# Mutating a minibinder against tRNA pseudouridine synthase C

The target is tRNA pseudouridine synthase C from Thiotrichales, or possibly one domain of it.

Target sequence: MQTICQLENFKIIYQDDYLVAIHKPAGLLVHPSPIDKHETQFATQILESLLNQPVFPIHRLDKATSGILLFALNSQTANQVSQQMQNQLIQKHYLAIVRGWIPEIGETHLPLKQHFDKMVKQSQIDKPDQNASTYWKRLDTSTLEIPLNKFSSQRYSLIKLSPTTGRKHQLRRHLNALSYPIIGDVSHGDRNHNHLFHEQLGQHRLYLAATELHLTHPSLKTPLSITAPLEPSFVKACHFLNFSQP

Starting binder sequence: MSEDYTLEELEAMLIELKAEMLRAAVRGKGSLSPEEFREKRKEFNEIYEAAGKKLGITTPEEKKAFKKEMGKVFAQILQDVIEEALEELKRRRR

The predicted pose of the binder on its target:
Amino acid sequence: MQTICQLENFKIIYQDDYLVAIHKPAGLLVHPSPIDKHETQFATQILESLLNQPVFPIHRLDKATSGILLFALNSQTANQVSQQMQNQLIQKHYLAIVRGWIPEIGETHLPLKQHFDKMVKQSQIDKPDQNASTYWKRLDTSTLEIPLNKFSSQRYSLIKLSPTTGRKHQLRRHLNALSYPIIGDVSHGDRNHNHLFHEQLGQHRLYLAATELHLTHPSLKTPLSITAPLEPSFVKACHFLNFSQP
Amino acid sequence: MSEDYTLEELEAMLIELKAEMLRAAVRGKGSLSPEEFREKRKEFNEIYEAAGKKLGITTPEEKKAFKKEMGKVFAQILQDVIEEALEELKRRRR
Repeated sequence: MQTICQLENFKIIYQDDYLVAIHKPAGLLVHPSPIDKHETQFATQILESLLNQPVFPIHRLDKATSGILLFALNSQTANQVSQQMQNQLIQKHYLAIVRGWIPEIGETHLPLKQHFDKMVKQSQIDKPDQNASTYWKRLDTSTLEIPLNKFSSQRYSLIKLSPTTGRKHQLRRHLNALSYPIIGDVSHGDRNHNHLFHEQLGQHRLYLAATELHLTHPSLKTPLSITAPLEPSFVKACHFLNFSQP
Repeated sequence: MSEDYTLEELEAMLIELKAEMLRAAVRGKGSLSPEEFREKRKEFNEIYEAAGKKLGITTPEEKKAFKKEMGKVFAQILQDVIEEALEELKRRRR
């Protein structure tokens, strides 16, 4: 099952003298290498070529996650925004499709293990779990009348996710631990449900998108809100499930 | 050296150079090294300044407006380069 290529969705969605934000597609490489895990590095190179100047990544998204990726146009700005993120002063919102009818509103503070990284050294196995906090609001629910496993119909939810921390794969790991895995997640998801979506839609992707970012502008000291629309492949799944909201 | 070129020639040189840099970034295959990107950027900047001079761009406001307009051109070049890469990908998967 091969991830759909959505490189055409790459674009600048915000730019001023200090900051630039892009929409990162849910798969940036035209010819993905089996070992290439540097999606942020490729996005940086494209953006640097487009702007004809260095840019400084402030944060990252998982390779398969689409949406807002913020860069600074100088290292001082990068440090200022990174401090806001470290102090949990940046509001981040994601949209996701999960298996099941998750409760209408909730939160989890399950600490996450540091040994998740495939390249983790032995010494990191002994490190304490990292604090992690994720809030959610269910936006819509769906019932799909297609048999799978032991059930004659399947349940899904569209949710808004608001993490206050930024641990590796945090949203994906938290939703899996709650037994509401994100659809399309090959590492933390449900393989049978992922296959169902692939067969019904003719596409494969992680249904997780970074749609909103709210921060204090590091130079202007005023509120800055950046939003990104869902990719057509995400919207297609929403229509398939009869969600009334993206 | 750049004074020997017409505005049309400088514009063509900017478009071709930007397309070359974006193709390298988008496709990854045959990627430019960091040194090669720096050299291409230097060459681009020289041609860009020469074009600005021929257009009579002198004030900070004019420079900002020129940068914004050229950014629209470069965004279109990126989309063209992306379309080329996607068509090549489709041919290889057939």

Every structure and outcome described here is a computed prediction, and none comes from a binding experiment.

## Contacts around the target's Ser49 and Asn52

Trial 1 made the mutations K18Y and L89A in the starting binder, which served as the first template. Lys18, in binder helix 1, hydrogen-bonded to the backbone of the target's Ser49, and Leu89, in helix 3, rested against the target's Cys5. The calculation disfavored the pair and could not place the variant reliably. A rigid tyrosine may be unable to reach the backbone as a flexible lysine does.

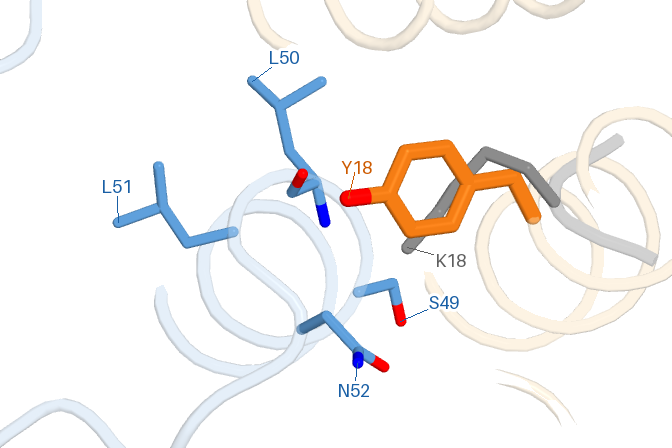
K18Y overlaid on the template's pose near target Ser49, Leu50 and Asn52, with the old side chain gray, the new one orange and target residues blue. Here and below, any dashes link polar atoms that lie close in one sampled model; the text follows the consensus of the predictions, so the two can differ.

Trial 2 combined F44Y and L86V. Phe44, in binder helix 2, lay against the target's Asn52, while Leu86, in helix 3, met the target's Cys5 and Glu8. These mutations were expected to hurt, and the binding mode became uncertain. Tyrosine lengthens an already large ring, and valine shortens a packing side chain, so either could have spoiled the fit.

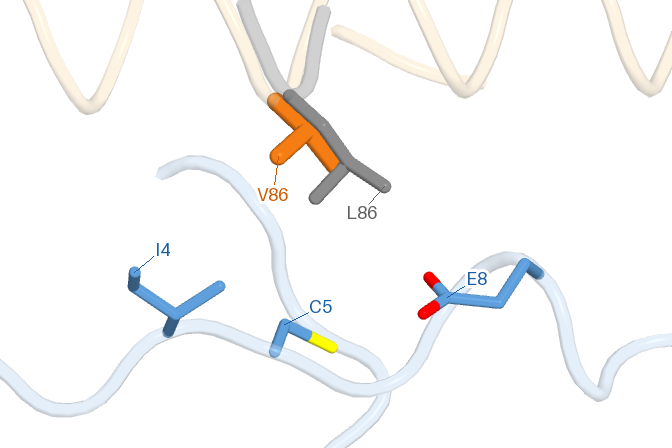
L86V beside target Ile4, Cys5 and Glu8.

In trial 3, F44V replaced the same ring next to the target's Asn52, and R93K changed a binder arginine that only grazed the target's Gln2. The variant was disfavored, with no dependable pose. Lysine keeps the positive charge, which makes valine the likelier cause: it is short and tends to destabilize helices.

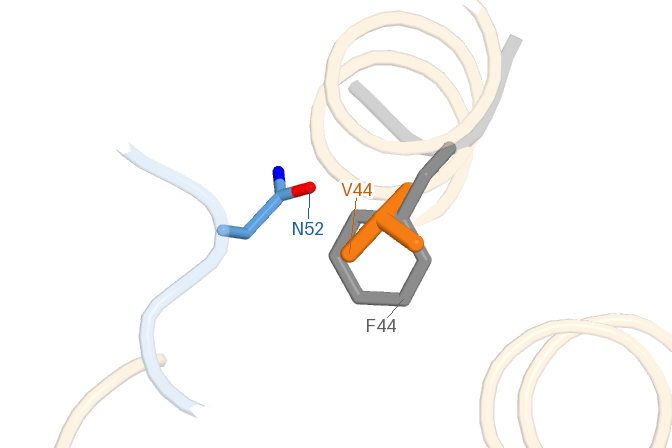
F44V overlaid on the template's pose near target Asn52.

Trial 4 paired K18V with V26T, altering the binder's hydrogen bond to the target's Ser49 backbone and its helix 1 contact with the target's Ile46. The calculation disfavored this design and left its placement in doubt. Valine has no side-chain donor to replace lysine's, and threonine brings a hydroxyl to a nonpolar contact.

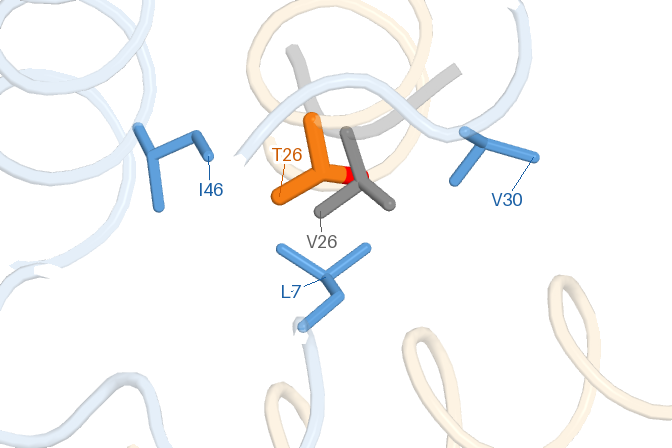
V26T overlaid on the template's pose near target Leu7, Val30 and Ile46.

Trial 5 introduced M21F and S31R. The binder's Met21 brushed the target's Ser49 and Asn52, and its Ser31 sat in a loop with no lasting target contact. The pair was expected to hurt, and no trustworthy complex emerged. Such faint original contacts explain little, though phenylalanine may adapt less easily than methionine.

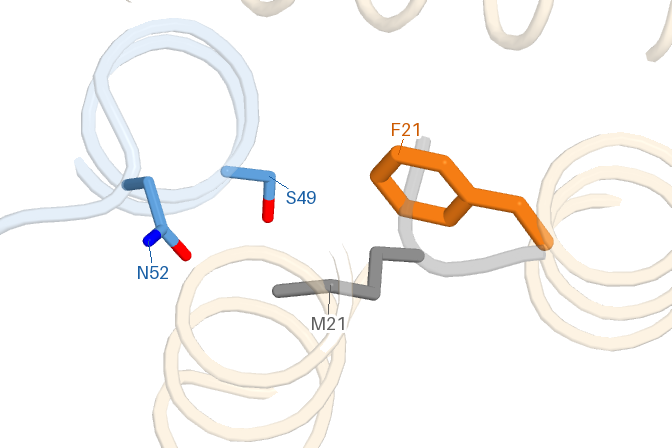
M21F overlaid on the template's pose near target Ser49 and Asn52.

For trial 6, R41Y changed a helix 2 arginine lying against the target's Asn52, and I82K changed a helix 3 isoleucine touching the target's Leu7 and Glu8. Both together were disfavored by the calculation, which found no reliable pose. Tyrosine gives up arginine's charge and flexibility, while lysine gives up a compact hydrophobic surface. Either loss could have mattered.

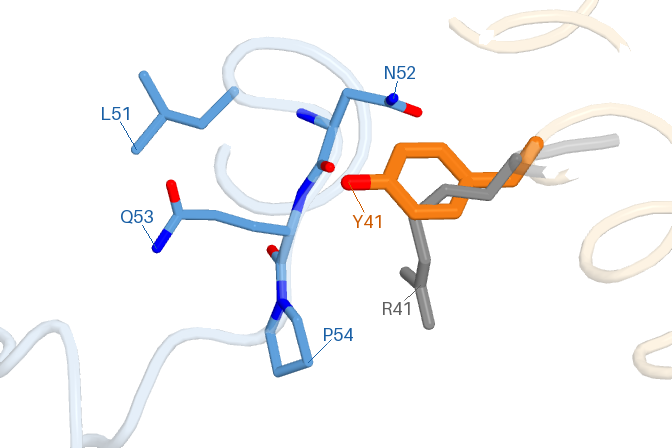
R41Y overlaid on the template's pose near target Leu51, Asn52, Gln53 and Pro54.

Trial 7 tested M21V and N45K. Met21 made only glancing contact with the target's Ser49 and Asn52, whereas the binder's Asn45 hydrogen-bonded to that same Asn52. The mutations were expected to hurt, and the docking was uncertain. Lysine is longer than asparagine and cannot accept a hydrogen bond, so it may have been a poor substitute.

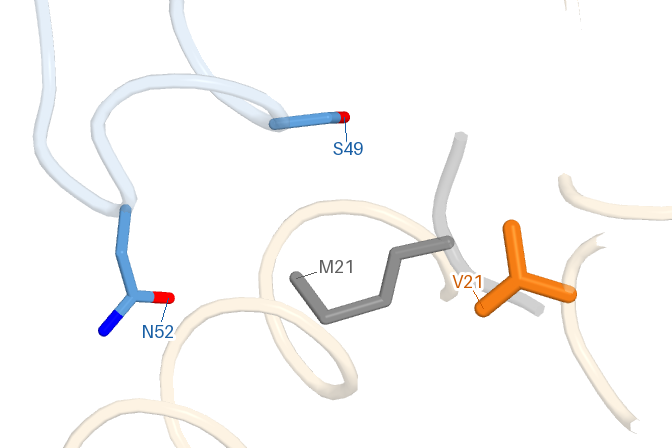
M21V overlaid on the template's pose near target Ser49 and Asn52.

## The target's Ile46 and its surroundings

Trial 8 brought together A25F and R27L in binder helix 1. Ala25 nestled against the target's Gln45 and Ile46, and Arg27 skimmed the target's His31. The calculation disfavored the variant and gave no convincing placement. Where an alanine already touches the target, there is probably little room for a ring.

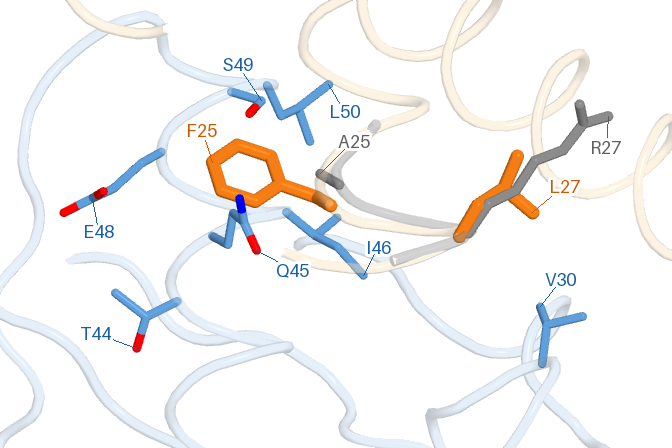
A25F and R27L overlaid on the template's pose near target Val30, Gln45, Ile46 and Ser49.

Trial 9 used A25Y at that contact with the target's Gln45 and Ile46, along with F74E at a helix 3 residue lightly touching the target's Leu50. This pair was also expected to hurt and lacked a reliable pose. Crowding would account for both aromatic substitutions at binder position 25, although replacing Phe74 with a charge might also have disturbed the binder's fold.

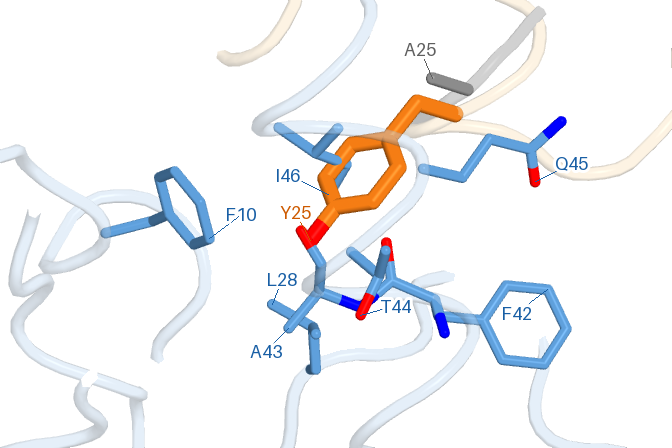
A25Y overlaid on the template's pose near target Phe10, Phe42, Gln45 and Ile46.

Trial 10 combined K18Q, at the hydrogen bond to the target's Ser49 backbone, with I82R, at the contact with the target's Leu7 and Glu8. The calculation rated it about even with the template, which was retained. Gln18 preserved the hydrogen bond and also leaned on Ser49. Arg82 still touched Leu7 and bonded to the backbones of the target's Glu8 and Leu28.

Elsewhere, the binder's Arg41 gained a hydrogen bond to the target's Asn52, but its Val26 came away from the target's Ile46, among other shifts. Gains and losses seem to have canceled.

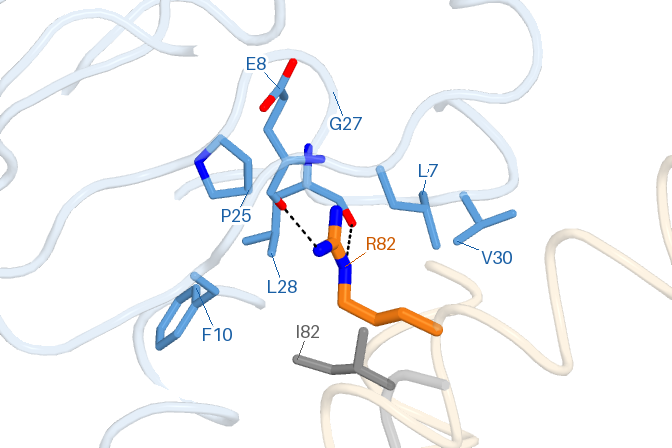
I82R beside target Leu7, Glu8, Phe10 and Leu28.

Trial 11 made F74I and R92H in binder helix 3, where Phe74 grazed the target's Leu50 and Arg92 grazed the target's His31. The result was disfavored, with the binder's position unresolved. These marginal contacts offer no clear explanation.

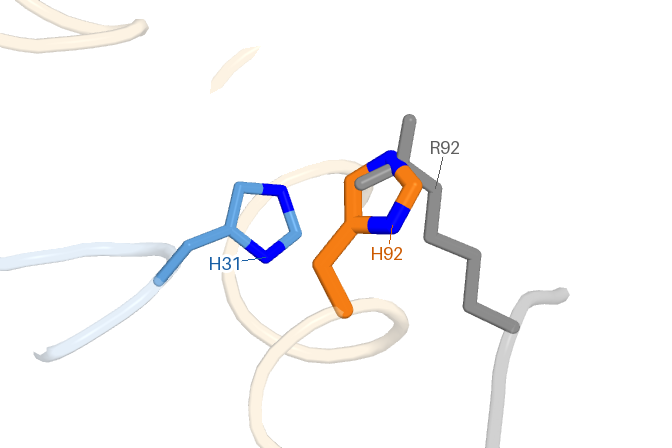
R92H overlaid on the template's pose near target His31.

Trial 12 paired V26I with F44H. In the template, Val26 rested on the target's Ile46 and Phe44 on the target's Asn52. The calculation favored this variant, and it became the template with both mutations carried forward.

Ile26 now reached the target's Leu7 as well as Ile46, and His44 hydrogen-bonded to Asn52. One extra carbon plausibly bridged two hydrophobic residues. Histidine, meanwhile, offered a polar partner within a compact ring, something neither tyrosine nor valine had provided. The share due to each mutation is unknown.

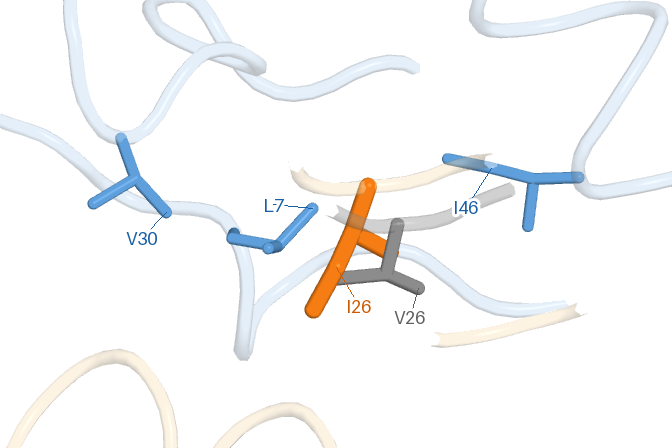
V26I beside target Leu7, Val30 and Ile46.

In trial 13, I26L altered the binder residue spanning the target's Leu7 and Ile46, and N45F replaced an asparagine that, in this template, only brushed the target's Asn52. The pair was expected to hurt. Leu26 kept both contacts and Phe45 remained marginal, so the contacts do not explain the decline. Leucine's different branching or an exposed phenylalanine could have been responsible.

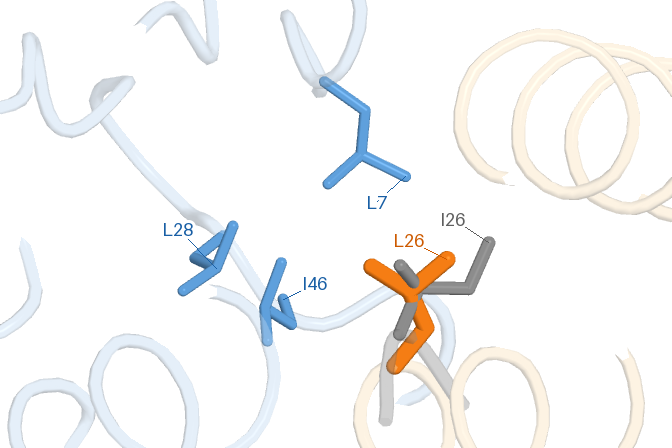
I26L beside target Leu7, Leu28 and Ile46.

Trial 14 introduced K18R and I26Q. Lys18 lay against the target's Ser49 and bonded to its backbone, while Ile26 covered the target's Leu7 and Ile46. The calculation strongly disfavored the variant and could not settle on a pose. Glutamine's polar amide probably suited the hydrophobic pair poorly, though arginine's bulkier tip may have contributed.

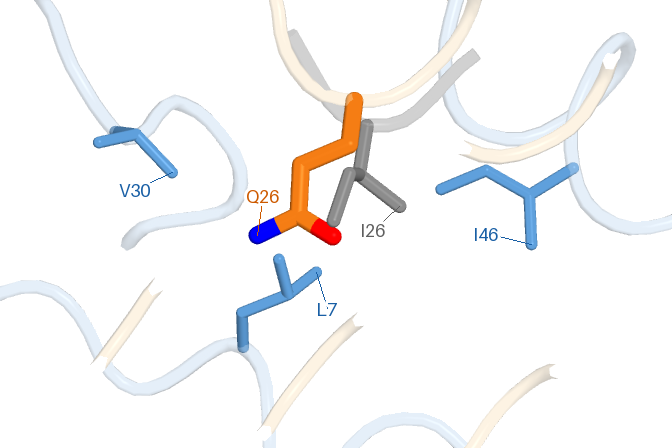
I26Q overlaid on the template's pose near target Leu7, Val30 and Ile46.

Trial 15 joined L22M, at a helix 1 contact with the target's Ser49, to I26T, again facing the target's Leu7 and Ile46. This combination was expected to hurt a great deal, and its pose was unreliable. Threonine is smaller and more polar than isoleucine, which suggests lost hydrophobic packing. The effect of methionine could not be separated out.

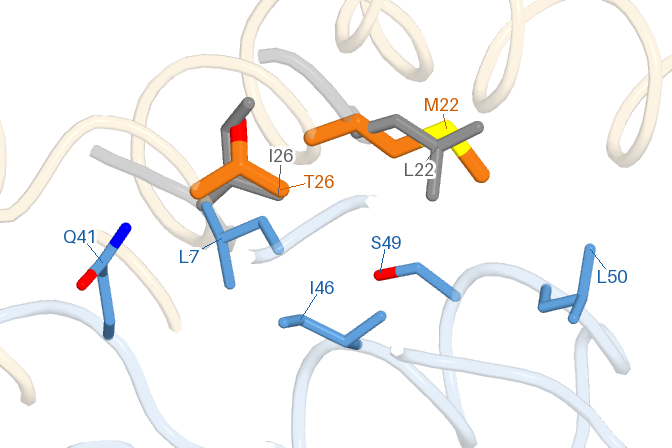
I26T and L22M beside target Leu7, Ile46, Ser49 and Leu50.

## Binder helices 3 and 1 along the interface

Trial 16 made Q79N and L89E in binder helix 3. Gln79 had no persistent target contact in this template, and Leu89 lay against the target's Cys5 and Val30. The pair was strongly favored by the calculation, and both mutations entered the new template.

Neither new residue held a steady contact with the target, but the binder shifted. Its Lys18 gained a hydrogen bond to the target's Leu50 backbone, its Met21 settled against the target's Ser49, and its Ile26 backbone bonded to the target's Gln41. Lys18 gave up its packing against Ser49, and the binder's Lys67 lost a hydrogen bond to the target's Gln53. The benefit was probably indirect, perhaps because releasing an outlying contact let helix 1 seat better. Removing Leu89 was no guarantee, since L89A had been disfavored alongside K18Y.

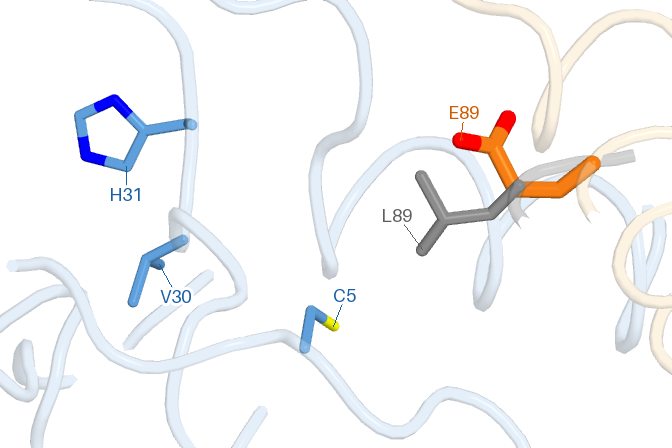
L89E with target Cys5, Val30 and His31.

Trial 17 tested M21L and I26V. Met21 now rested on the target's Ser49, and Ile26 touched the target's Leu7 and Ile46 while bonding through its backbone to the target's Gln41. These mutations were expected to hurt. Leu21 only grazed the target's Ser49 and Asn52, and Val26 kept the backbone bond but lost both packing contacts. The shorter side chains apparently lacked the necessary reach.

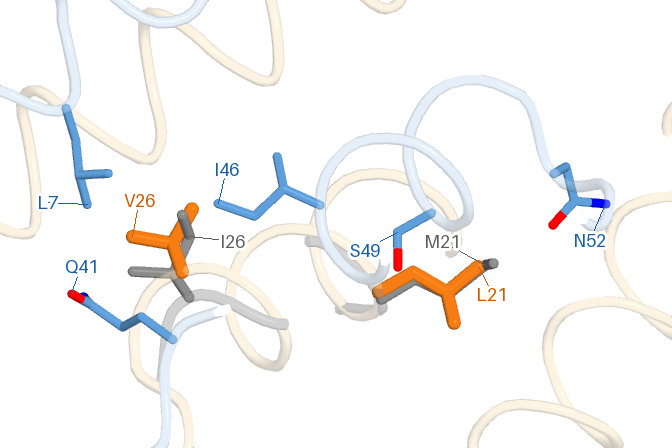
I26V and M21L beside target Leu7, Gln41, Ile46, Ser49 and Asn52.

Trial 18 combined I26K, at the same contact with the target's Leu7, Ile46 and Gln41, with L86I, at a binder residue that by now just skimmed the target's Glu8. The calculation strongly disfavored the pair and produced no dependable pose. Placing a charge against two hydrophobic side chains seems a likelier cause than the conservative change at position 86.

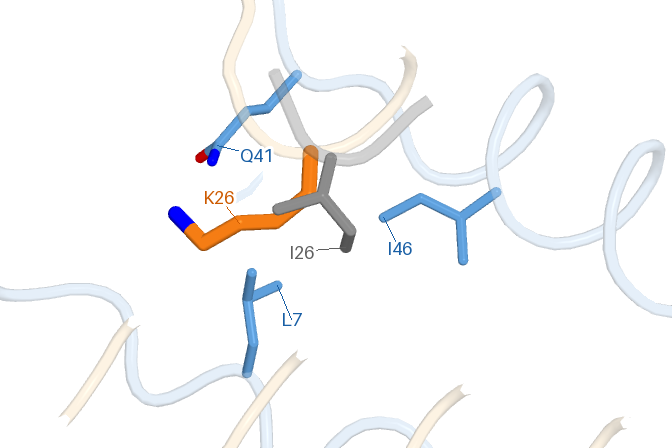
I26K beside target Leu7, Gln41 and Ile46.

## The complex and the target's preferences

The best design overall came from trial 16 and carried V26I, F44H, Q79N and L89E. The calculation favored it by a wide margin over the starting binder and modelled its interface with confidence.

Final binder sequence: MSEDYTLEELEAMLIELKAEMLRAAIRGKGSLSPEEFREKRKEHNEIYEAAGKKLGITTPEEKKAFKKEMGKVFAQILNDVIEEALEEEKRRRR

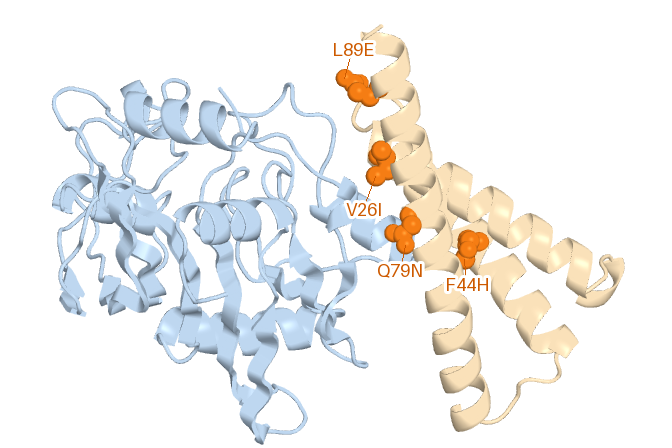
The whole final complex, with the target pale blue, the binder pale orange and the side chains that differ from the start as orange spheres.

The predictions favor nonpolar cover for the target's Leu7, Phe10, Ile46 and Leu50, supplied by the binder's Leu22, Ile26, Leu78 and Ile82. Isoleucine looked best at position 26, where variants with smaller, differently branched, polar or charged residues were all disfavored. Next door, small Ala25 fitted against the target's Gln45 and Ile46, and Phe37 also met Gln45.

Around that patch, the predictions favor well-placed polar groups. Binder position 18 suited a slender donor, lysine or possibly glutamine, reaching the target's backbone at Ser49, with flexible Met21 nearby. The binder's His44 and Asn45 hydrogen-bonded to the target's Asn52, its Arg41 formed a salt bridge with the target's Glu48, and its Lys29 made a backbone hydrogen bond with the target's Thr40. Contact with the target's Cys5 appeared dispensable.

Because every trial changed two residues, these preferences remain inferences. They argue most consistently against aromatic rings at binder position 25, replacements for Met21, and polar or charged side chains at position 26.